Designing a minibinder against an Acipenser interleukin-2 receptor subunit beta-like protein

A loop tyrosine, with valines nearby and arginines farther out, marks the binding site on the interleukin-2 receptor subunit beta-like protein of Acipenser. The binder is a helical miniprotein of 79 residues. All structures and outcomes here are computed, so better and worse describe the predicted quality of an interface, with no experiment behind them.

Target sequence: MAGFNLLILSISFCVFQSAAQSHQEGGSLKCVSDYKSTLSCAWNTTGKLRESSCRLHFTWTVSRRQKKLQRSETCELQDSPSDPLMQSCSVIAGGNQKWQTFTSITVITSRVKCGNSSQDAANITFKPSENVKMHPPFAPSIVDSTNITWSLNQSLISVYLQERVFQIRFKRKEKSWEDARVISEFRGQEWTRLNEKWLEQDAVYETQVRVKPRVHAGEWSEWSPVTEWRSQVGN

Starting binder sequence: GMSEEEREFRAAYAKLAKASKKHAEFLKKAMAKGLSKDELFQEIDDYFADNDPSQRHQWLIGGVGAKYILYMQDEAAKQ

The two are predicted to dock like this:
């Protein structure tokens, strides 16, 4: 009888340890790149660091033909309009210089510095080739109620990201996006034809498209702006 | 059977070899080095920047470079 009481106490202790491990001082930092010119980070702050202004410092080495050059950029962290617990900012890291292409930027260190403190509030390293987030596609176009086409803004898309996959979602206008039908993985194809059986005559639908790279790793883009249409299926 | 990634890579390599034996020999040697994805991408980009700058992006991004990496990723996923 007495031995079973120790088991109950062990379970409670494990739960307490798990909860304690979920908190990190200084928050978390997540960085992405469009693999063209831009480095962006979002910082989830967890406390009093919001009292002072914070800056994001990026440093990296550019290596080509055994030459190594150190580069750095800084931006002021700003409150996110979509999440009051998040701060973010972006810098231009690479560009049109002949000898510096984005493929030569392999590892980046990002540091958050707040106020006059010499200590980093957050510090991570990341590879742009594994943390790509592309700019979203243009809003899709609808032809004949069932043909959806889309395209990318070529001025914003890295030449290194031509191998891509797309997702489409659509729903009735009055429904939540949680109820949307999602259609994946259009490799290079920038159109699809919906099954007429999915659509009701005269109902209003909404659709969006997003994109992800195939060669480089990363996350889905934001969804495109919404396109709305009235189904004329059965007319 | 042969995956779509392998088929696309073989076709892209054949196009490279038809266009330039020198380029095909370079790529064959680069593939044999056991480089990481980032190292290989950079080596291919550097080679074409010097040796065929007008077609550099076509070979690297629209062609054999990207197709090889996709093929190797597909092969690794089959383990």
């Amino acid at each position: 009888m007495a031995g079973f009481n120790l088991l109950i106490l062990s379970i409670s202790f494990c739960v307490f340890q798990s909860a304690a491990q979920s908190h990190q001082e200084g928050g978390s930092l997540k960085c992405v790149s469009d693999y063209k010119s831009t480095l962006s980070c979002a910082w989830n702050t967890t406390g009093k660091l919001r009292e002072s202004s914070c800056r994001l410092h990026f440093t990296w080495t550019v290596s080509r033909r055994q030459k190594k050059l150190q580069r750095s950029e800084t931006c002021e962290l700003q409150d996110s309009p979509s999440d009051p617990l998040m701060q973010s900012c972006s810098v231009i890291a690479g560009g049109n210089q002949k000898w510096q292409t984005f493929t030569s930027i392999t590892v980046i260190t990002s540091r958050v510095k707040c106020g006059n403190s010499s200590q980093d509030a957050a510090n991570i390293t990341f590879k742009p080739s594994e943390n790509v987030k592309m700019h979203p596609p243009f809003a899709p176009s609808i032809v004949d109620s069932t043909n959806i086409t889309w395209s990318l803004n070529q001025s914003l898309i890295s030449v290194y990201l031509q191998e891509r996959v797309f997702q489409i979602r659509f729903k009735r206008k009055e429904k939540s996006w949680e109820d949307a039908r999602v259609i994946s993985e259009f490799r290079g194809q920038e159109w699809t034809r919906l099954n007429e059986k999915w659509l009701e005559q005269d109902a209003v639908y909404e659709t969006q498209v997003r994109v992800k790279p195939r060669v480089h790793a990363g996350e889905w883009s934001e969804w495109s702006p919404v396109t709305e249409w009235r189904s004329q299926v059965g007319n | 059977g042969m995956s779509e990634e392998e088929r696309e890579f073989r076709a892209a390599y054949a196009k490279l070899a038809k266009a330039s034996k020198k380029h095909a020999e370079f790529l064959k040697k680069a593939m044999a080095k056991g480089l990481s994805k980032d190292e290989l991408f950079q080596e291919i980009d550097d080679y074409f920047a010097d040796n065929d700058p007008s077609q550099r992006h076509q070979w690297l991004i629209g062609g054999v470079g990207a197709k090889y990496i996709l093929y190797m990723q597909d092969e690794a996923a089959k383990q």

In the starting model, the binder's third helix lays F41 against target T103, Y160 and H216, while its D46 and D50 pair with target R64 and R65. The fourth helix covers target V159, Y160, Q162, E163, R214 and V215, and E5 of the first helix reaches target R187 and R214. Each mutant carries one replacement in the binder and is compared with the baseline, the best design up to that point.

A66→L, in the fourth helix, is predicted to bind worse. The alanine only grazes target E163 and V215, and the leucine mutant has no reliable placement on the target. A branched, nonpolar side chain may fit poorly against these loops, though there are no new contacts to confirm it.

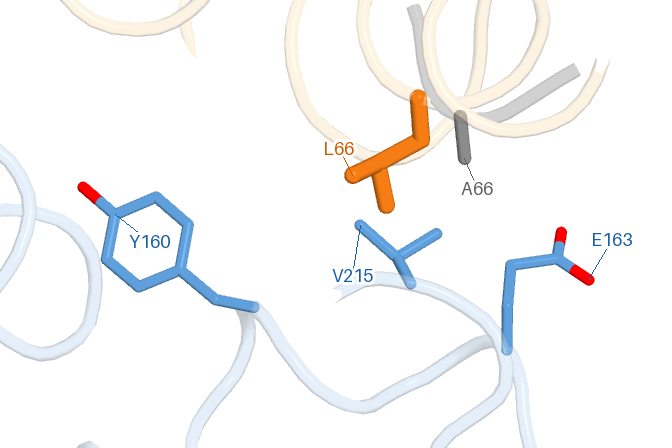
Binder A66→L near target Y160, E163 and V215, with the old side chain in gray, the new one in orange and target residues in blue. Dashes in these pictures mark polar contacts in a single prediction; some don't hold up in repeat predictions, and the text doesn't count them.

With D38→S, in the third helix, the modelled interface deteriorates. The aspartate hydrogen-bonds to target S129, whereas serine leaves the binder's position uncertain. Serine can also form hydrogen bonds, but it is shorter and uncharged, and may be unable to keep this one.

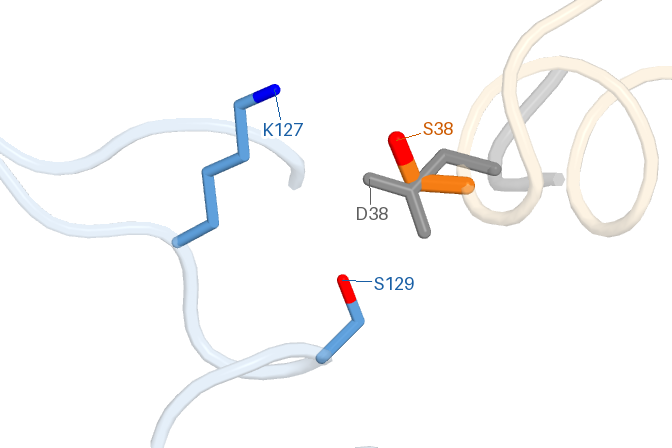
Binder D38→S beside target K127 and S129.

L70→H is predicted to bind far worse. From the fourth helix, the leucine rests against target E163, R214 and V215, and the histidine mutant yields no dependable complex. The valine and the aliphatic stems of the charged residues probably offer a greasy surface that suits leucine better than a flat, polar ring.

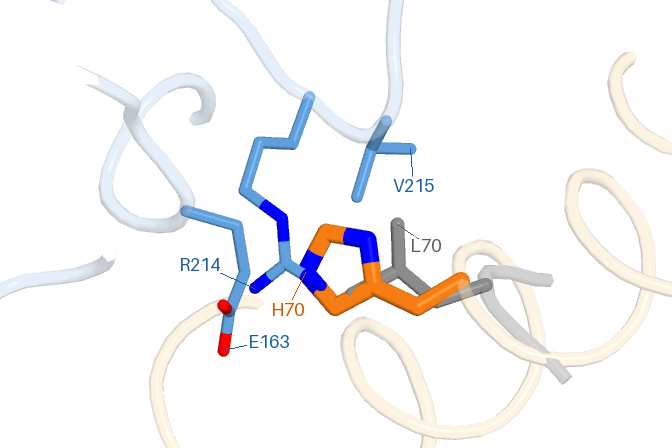
Binder L70→H, laid onto the earlier design's pose, with target E163, R214 and V215.

Q73→A, a turn farther along the same helix, makes the modelled interface deteriorate sharply. The glutamine merely brushes target R214 and V215, yet the mutant cannot be placed with confidence. Such light contacts do not explain so large a loss.

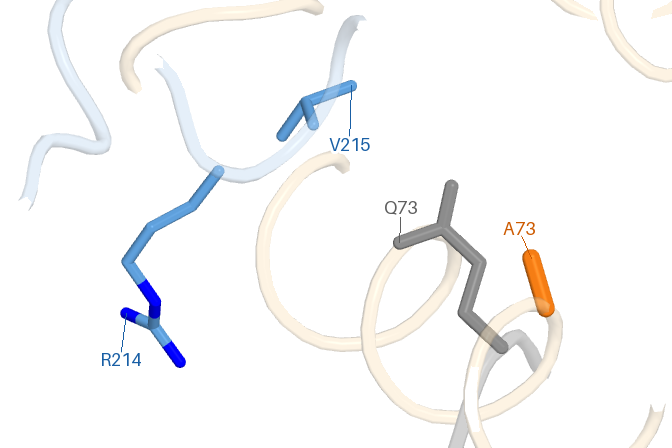
Binder Q73→A, superimposed on the earlier design's pose, near target R214 and V215.

The D45→N mutant is predicted to bind much worse. This third-helix aspartate hydrogen-bonds to target T103, and with asparagine no convincing arrangement emerges. The side chains are almost the same size, which suggests that the position needs the charge or the hydrogen-bond acceptors of a carboxylate.

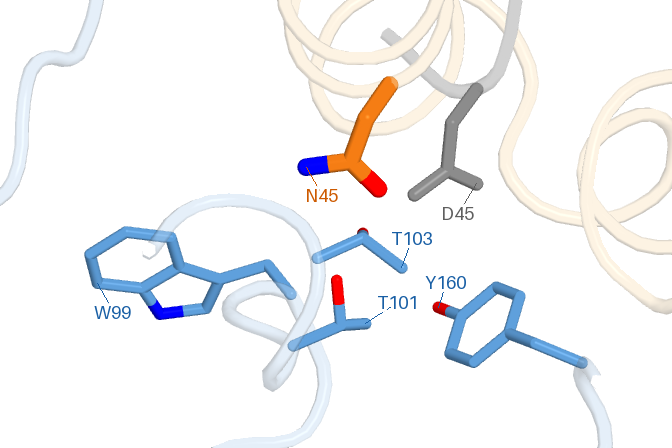
Binder D45→N among target W99, T101, T103 and Y160.

Next door, D46→K brings a large deterioration in the modelled interface. The aspartate lies against target R64 and forms a salt bridge with it, while the lysine mutant has no well-defined binding mode. Repulsion is the likely cause, since the replacement puts a positive charge beside target R64 and R65. The starting design is still the baseline.

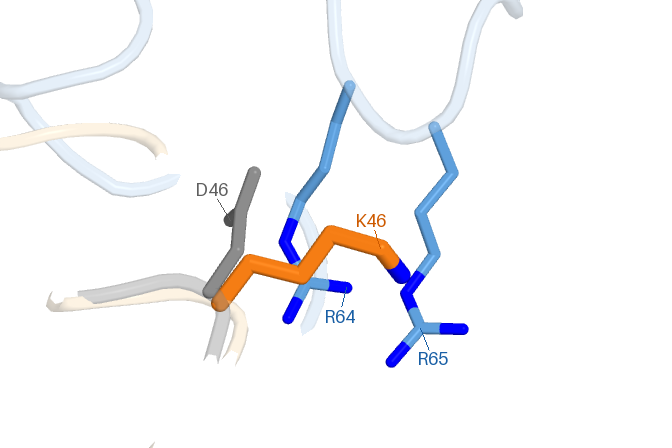
Binder D46→K, laid onto the earlier design's pose, facing target R64 and R65.

G63→K, in the fourth helix, is predicted to bind far better. The glycine has no consistent partner, whereas the lysine lies against target Q162, and the whole binder shifts. Binder I44 now meets target Y160, and binder D45 gains packing and a hydrogen bond with target T101. In exchange, binder K37 loses its hydrogen bond to the backbone of target V215, and binder Q42 lets go of target S104. The gain may come from the new contact, the altered seating, or lysine's greater tendency to form a helix, and this mutant cannot separate them. It becomes the baseline.

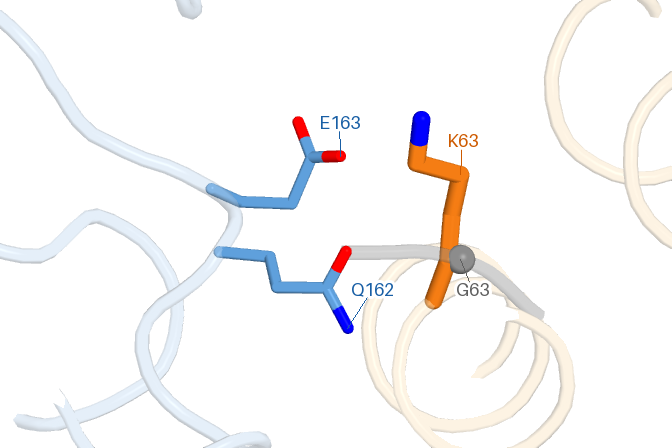
Binder G63→K with target Q162 and E163, the old binder laid onto the new pose.

D46→N leaves predicted binding about the same. In the new baseline, the aspartate forms salt bridges with target R64 and R65. Asparagine gives these up but hydrogen-bonds to R64 and stays against R65, while binder A49 and A66 pick up contacts with target W99 and E163, respectively. The arginines seem to accept a neutral polar neighbor much more readily than a positive one, although lysine was tried on a different baseline. The aspartate stays.

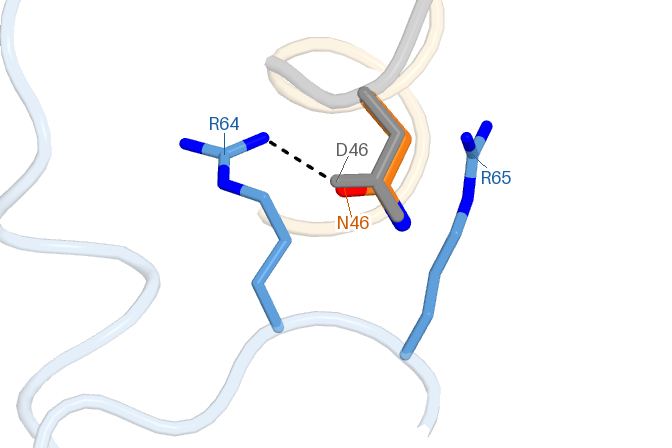
Binder D46→N beside target R64 and R65.

At the binder's C-terminus, Q79→H makes no appreciable difference to the modelled interface. Neither side chain keeps a steady contact with the target, which probably explains the indifference. The replacement is not kept.

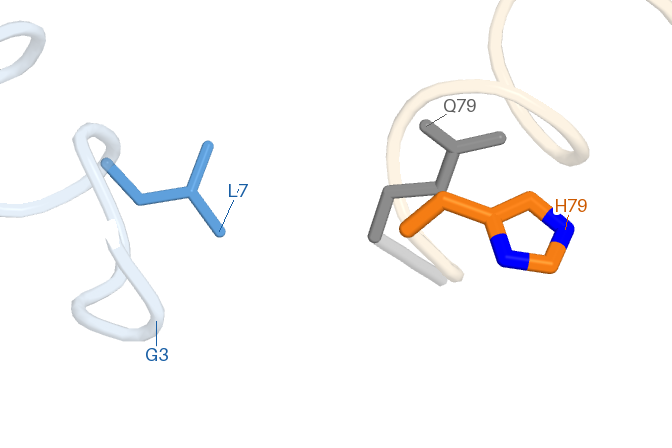
Binder Q79→H with target G3 and L7.

E4→R, in the first helix, is predicted to bind about as well as the baseline. The glutamate is only marginally in contact with target R187. The arginine packs against that residue, bringing like charges together, and a salt bridge between binder D52 and target K98 disappears. The added packing may offset these costs, but the baseline keeps E4.

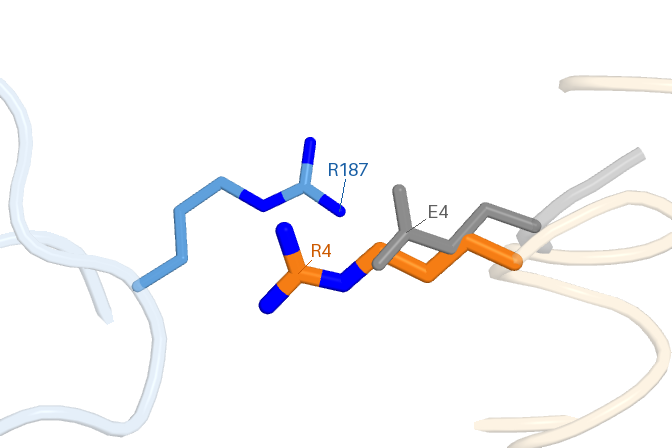
Binder E4→R next to target R187.

With Q73→R, the modelled interface improves. Where the glutamine just reaches target V215, the arginine packs against it and hydrogen-bonds to the backbone of target R214 and V215. Its length and its guanidinium group, a good donor to backbone carbonyls, plausibly account for the gain. Together with the alanine result, this suggests that position 73 favors a long side chain with a polar tip. R73 joins K63 in the baseline.

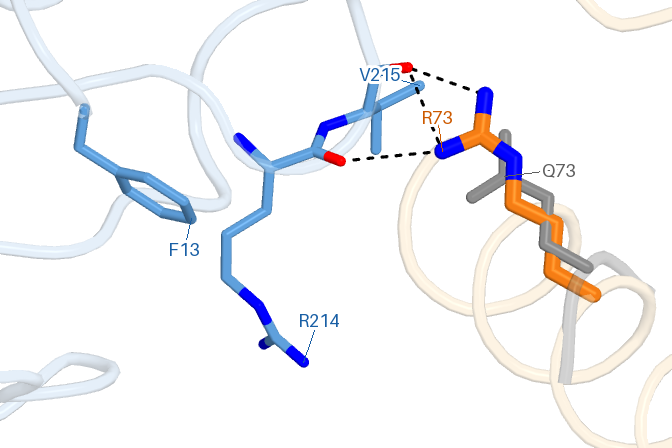
Binder Q73→R with target F13, R214 and V215.

Predicted binding is essentially unchanged by M72→K. Although it adjoins R73 in the fourth helix, this position makes no lasting target contact as either methionine or lysine. Successive residues in a helix point about 100 degrees apart, so neighbors can have very different roles. M72 is retained.

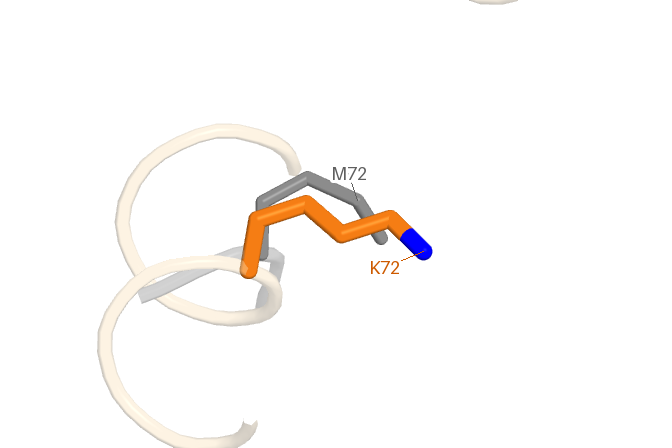
Binder M72→K, with no target residue close enough to be drawn.

The D38→Y mutant is predicted to bind far worse. The aspartate's partner is still target S129, and with tyrosine the complex can no longer be modelled reliably. Since both a small and a large hydroxyl-bearing residue do worse here, the carboxylate itself probably matters, and the ring may add crowding.

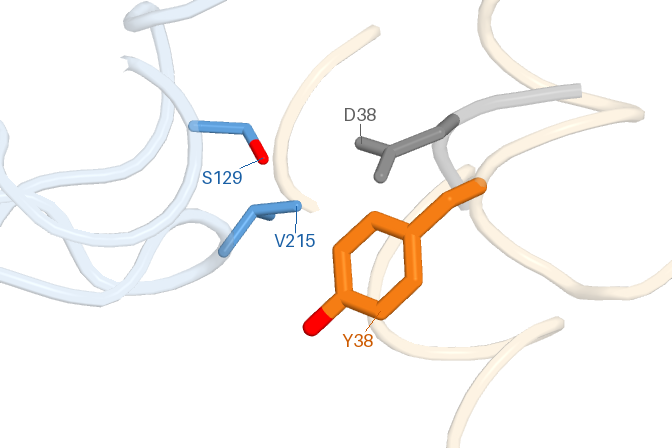
Binder D38→Y, superimposed on the earlier design's pose, near target S129 and V215.

E4→K causes the modelled interface to deteriorate. The glutamate's slight contact with target R187 goes, and the lysine finds no steady partner. Also lost are the salt bridges from binder E8 to target R187 and from binder K63 to target E163, along with the hydrogen bond from the backbone of binder W59 to target Q162. Charge reversal alone cannot be the reason, because arginine was tolerated on the previous baseline. Lysine may lack the compensating packing that arginine makes.

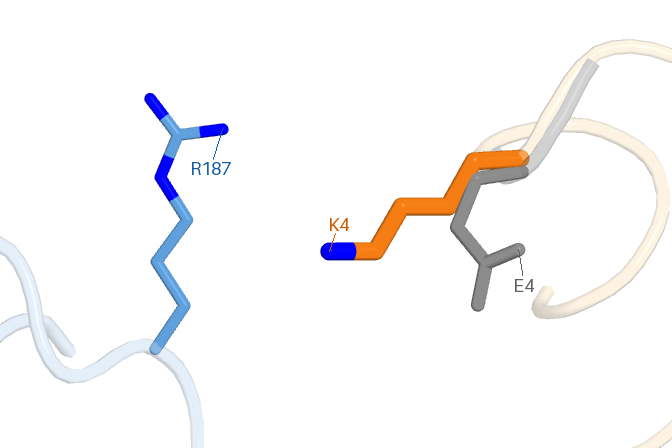
Binder E4→K near target R187.

K67→Y, in the fourth helix, is predicted to bind worse. The lysine lies along target E163 and forms a salt bridge with it, though it also sits near the like charge of target R214. Tyrosine keeps the packing and substitutes a hydrogen bond for the bridge. Elsewhere, binder E8 switches from target R187 to R214, binder I44 leaves target Y160, and binder K63 leaves target Q162. The ring may be accommodated at the expense of packing in other places.

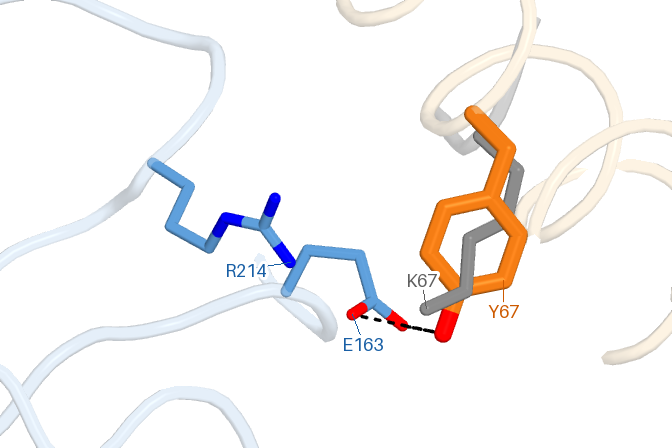
Binder K67→Y with target E163 and R214.

With K67→A, the modelled interface holds roughly level. Alanine hardly reaches target E163, so the salt bridge is gone. Binder F48 gains contact with target Y160, while the links from binder E8 to target R187 and from the binder's W59 backbone to target Q162 drop out. The K67 salt bridge thus appears dispensable, which points to bulk as the likelier trouble with tyrosine. The baseline keeps K67.

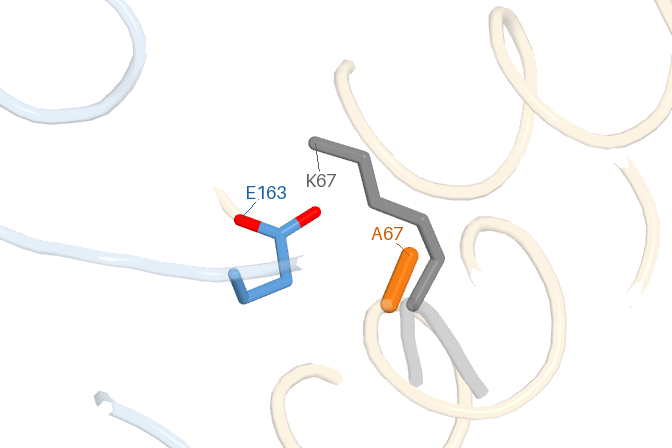
Binder K67→A beside target E163.

A66→Q is predicted to bind better. In place of alanine's faint contact with target E163 and V215, glutamine hydrogen-bonds to the backbone of target V159, Q162 and E163 and nestles among target Y160, L161, Q162, E163 and V215. An amide can both donate and accept hydrogen bonds, so it probably satisfies loop backbone groups that leucine could only cover. The leucine mutant lacked K63 and R73, however, so the comparison is imperfect. Q66 is carried forward.

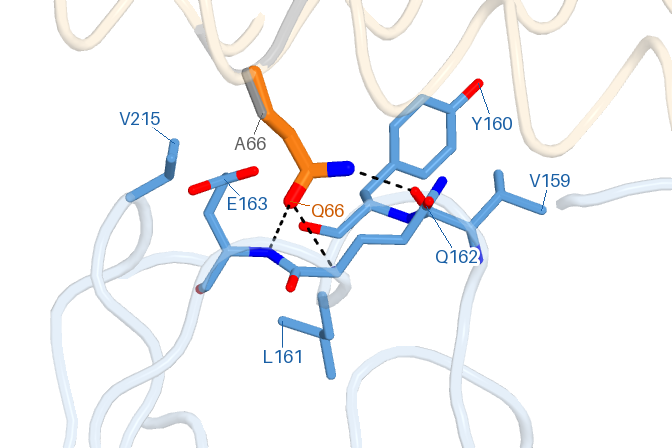
Binder A66→Q among target V159, Y160, L161, Q162, E163 and V215.

The best design overall combines G63→K, Q73→R and A66→Q. It is predicted to bind far better than the starting design, and its interface is modelled with confidence.

Final binder sequence: GMSEEEREFRAAYAKLAKASKKHAEFLKKAMAKGLSKDELFQEIDDYFADNDPSQRHQWLIGKVGQKYILYMRDEAAKQ

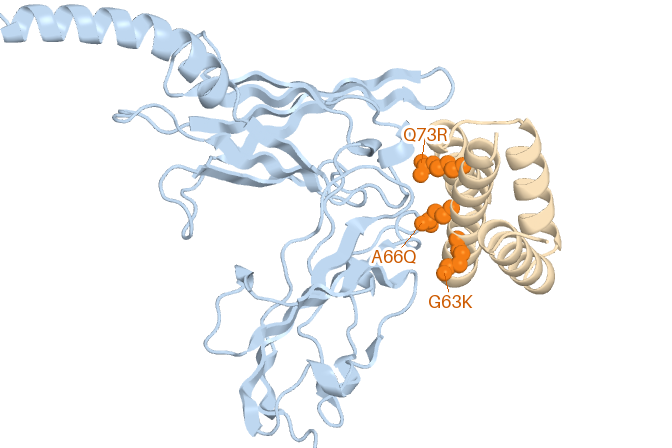
The whole final complex, with the target in pale blue, the binder in pale orange and the side chains from G63→K, A66→Q and Q73→R as orange spheres.

The predictions favor a binder that surrounds target Y160 and V215 with nonpolar side chains and reaches the adjoining loops with long polar ones. In the final model, binder F41 and I44 cover target Y160, while binder F41, I69 and L70 cover target V215. Of these, only L70 was varied, and leucine is strongly preferred to histidine. The gains all lie on the fourth helix: lysine at 63 against target Q162 and E163, glutamine at 66 bonding to the backbone of the Y160 loop, and arginine at 73 bonding to the backbone at target V215.

On the third helix, the predictions favor aspartate at 38 for target S129 and at 45 for target T103 and Y160. Position 46, facing target R64 and R65, accepts aspartate or asparagine. Binder E4, E5 and E8 all pair with target R187 in the final model, though arginine is tolerated at 4. Position 67 takes lysine or alanine, and positions 72 and 79 are indifferent to the replacements tried. The choices to avoid, on these predictions, are serine or tyrosine at 38, asparagine at 45, lysine at 4 or 46, leucine at 66, tyrosine at 67, histidine at 70 and alanine at 73.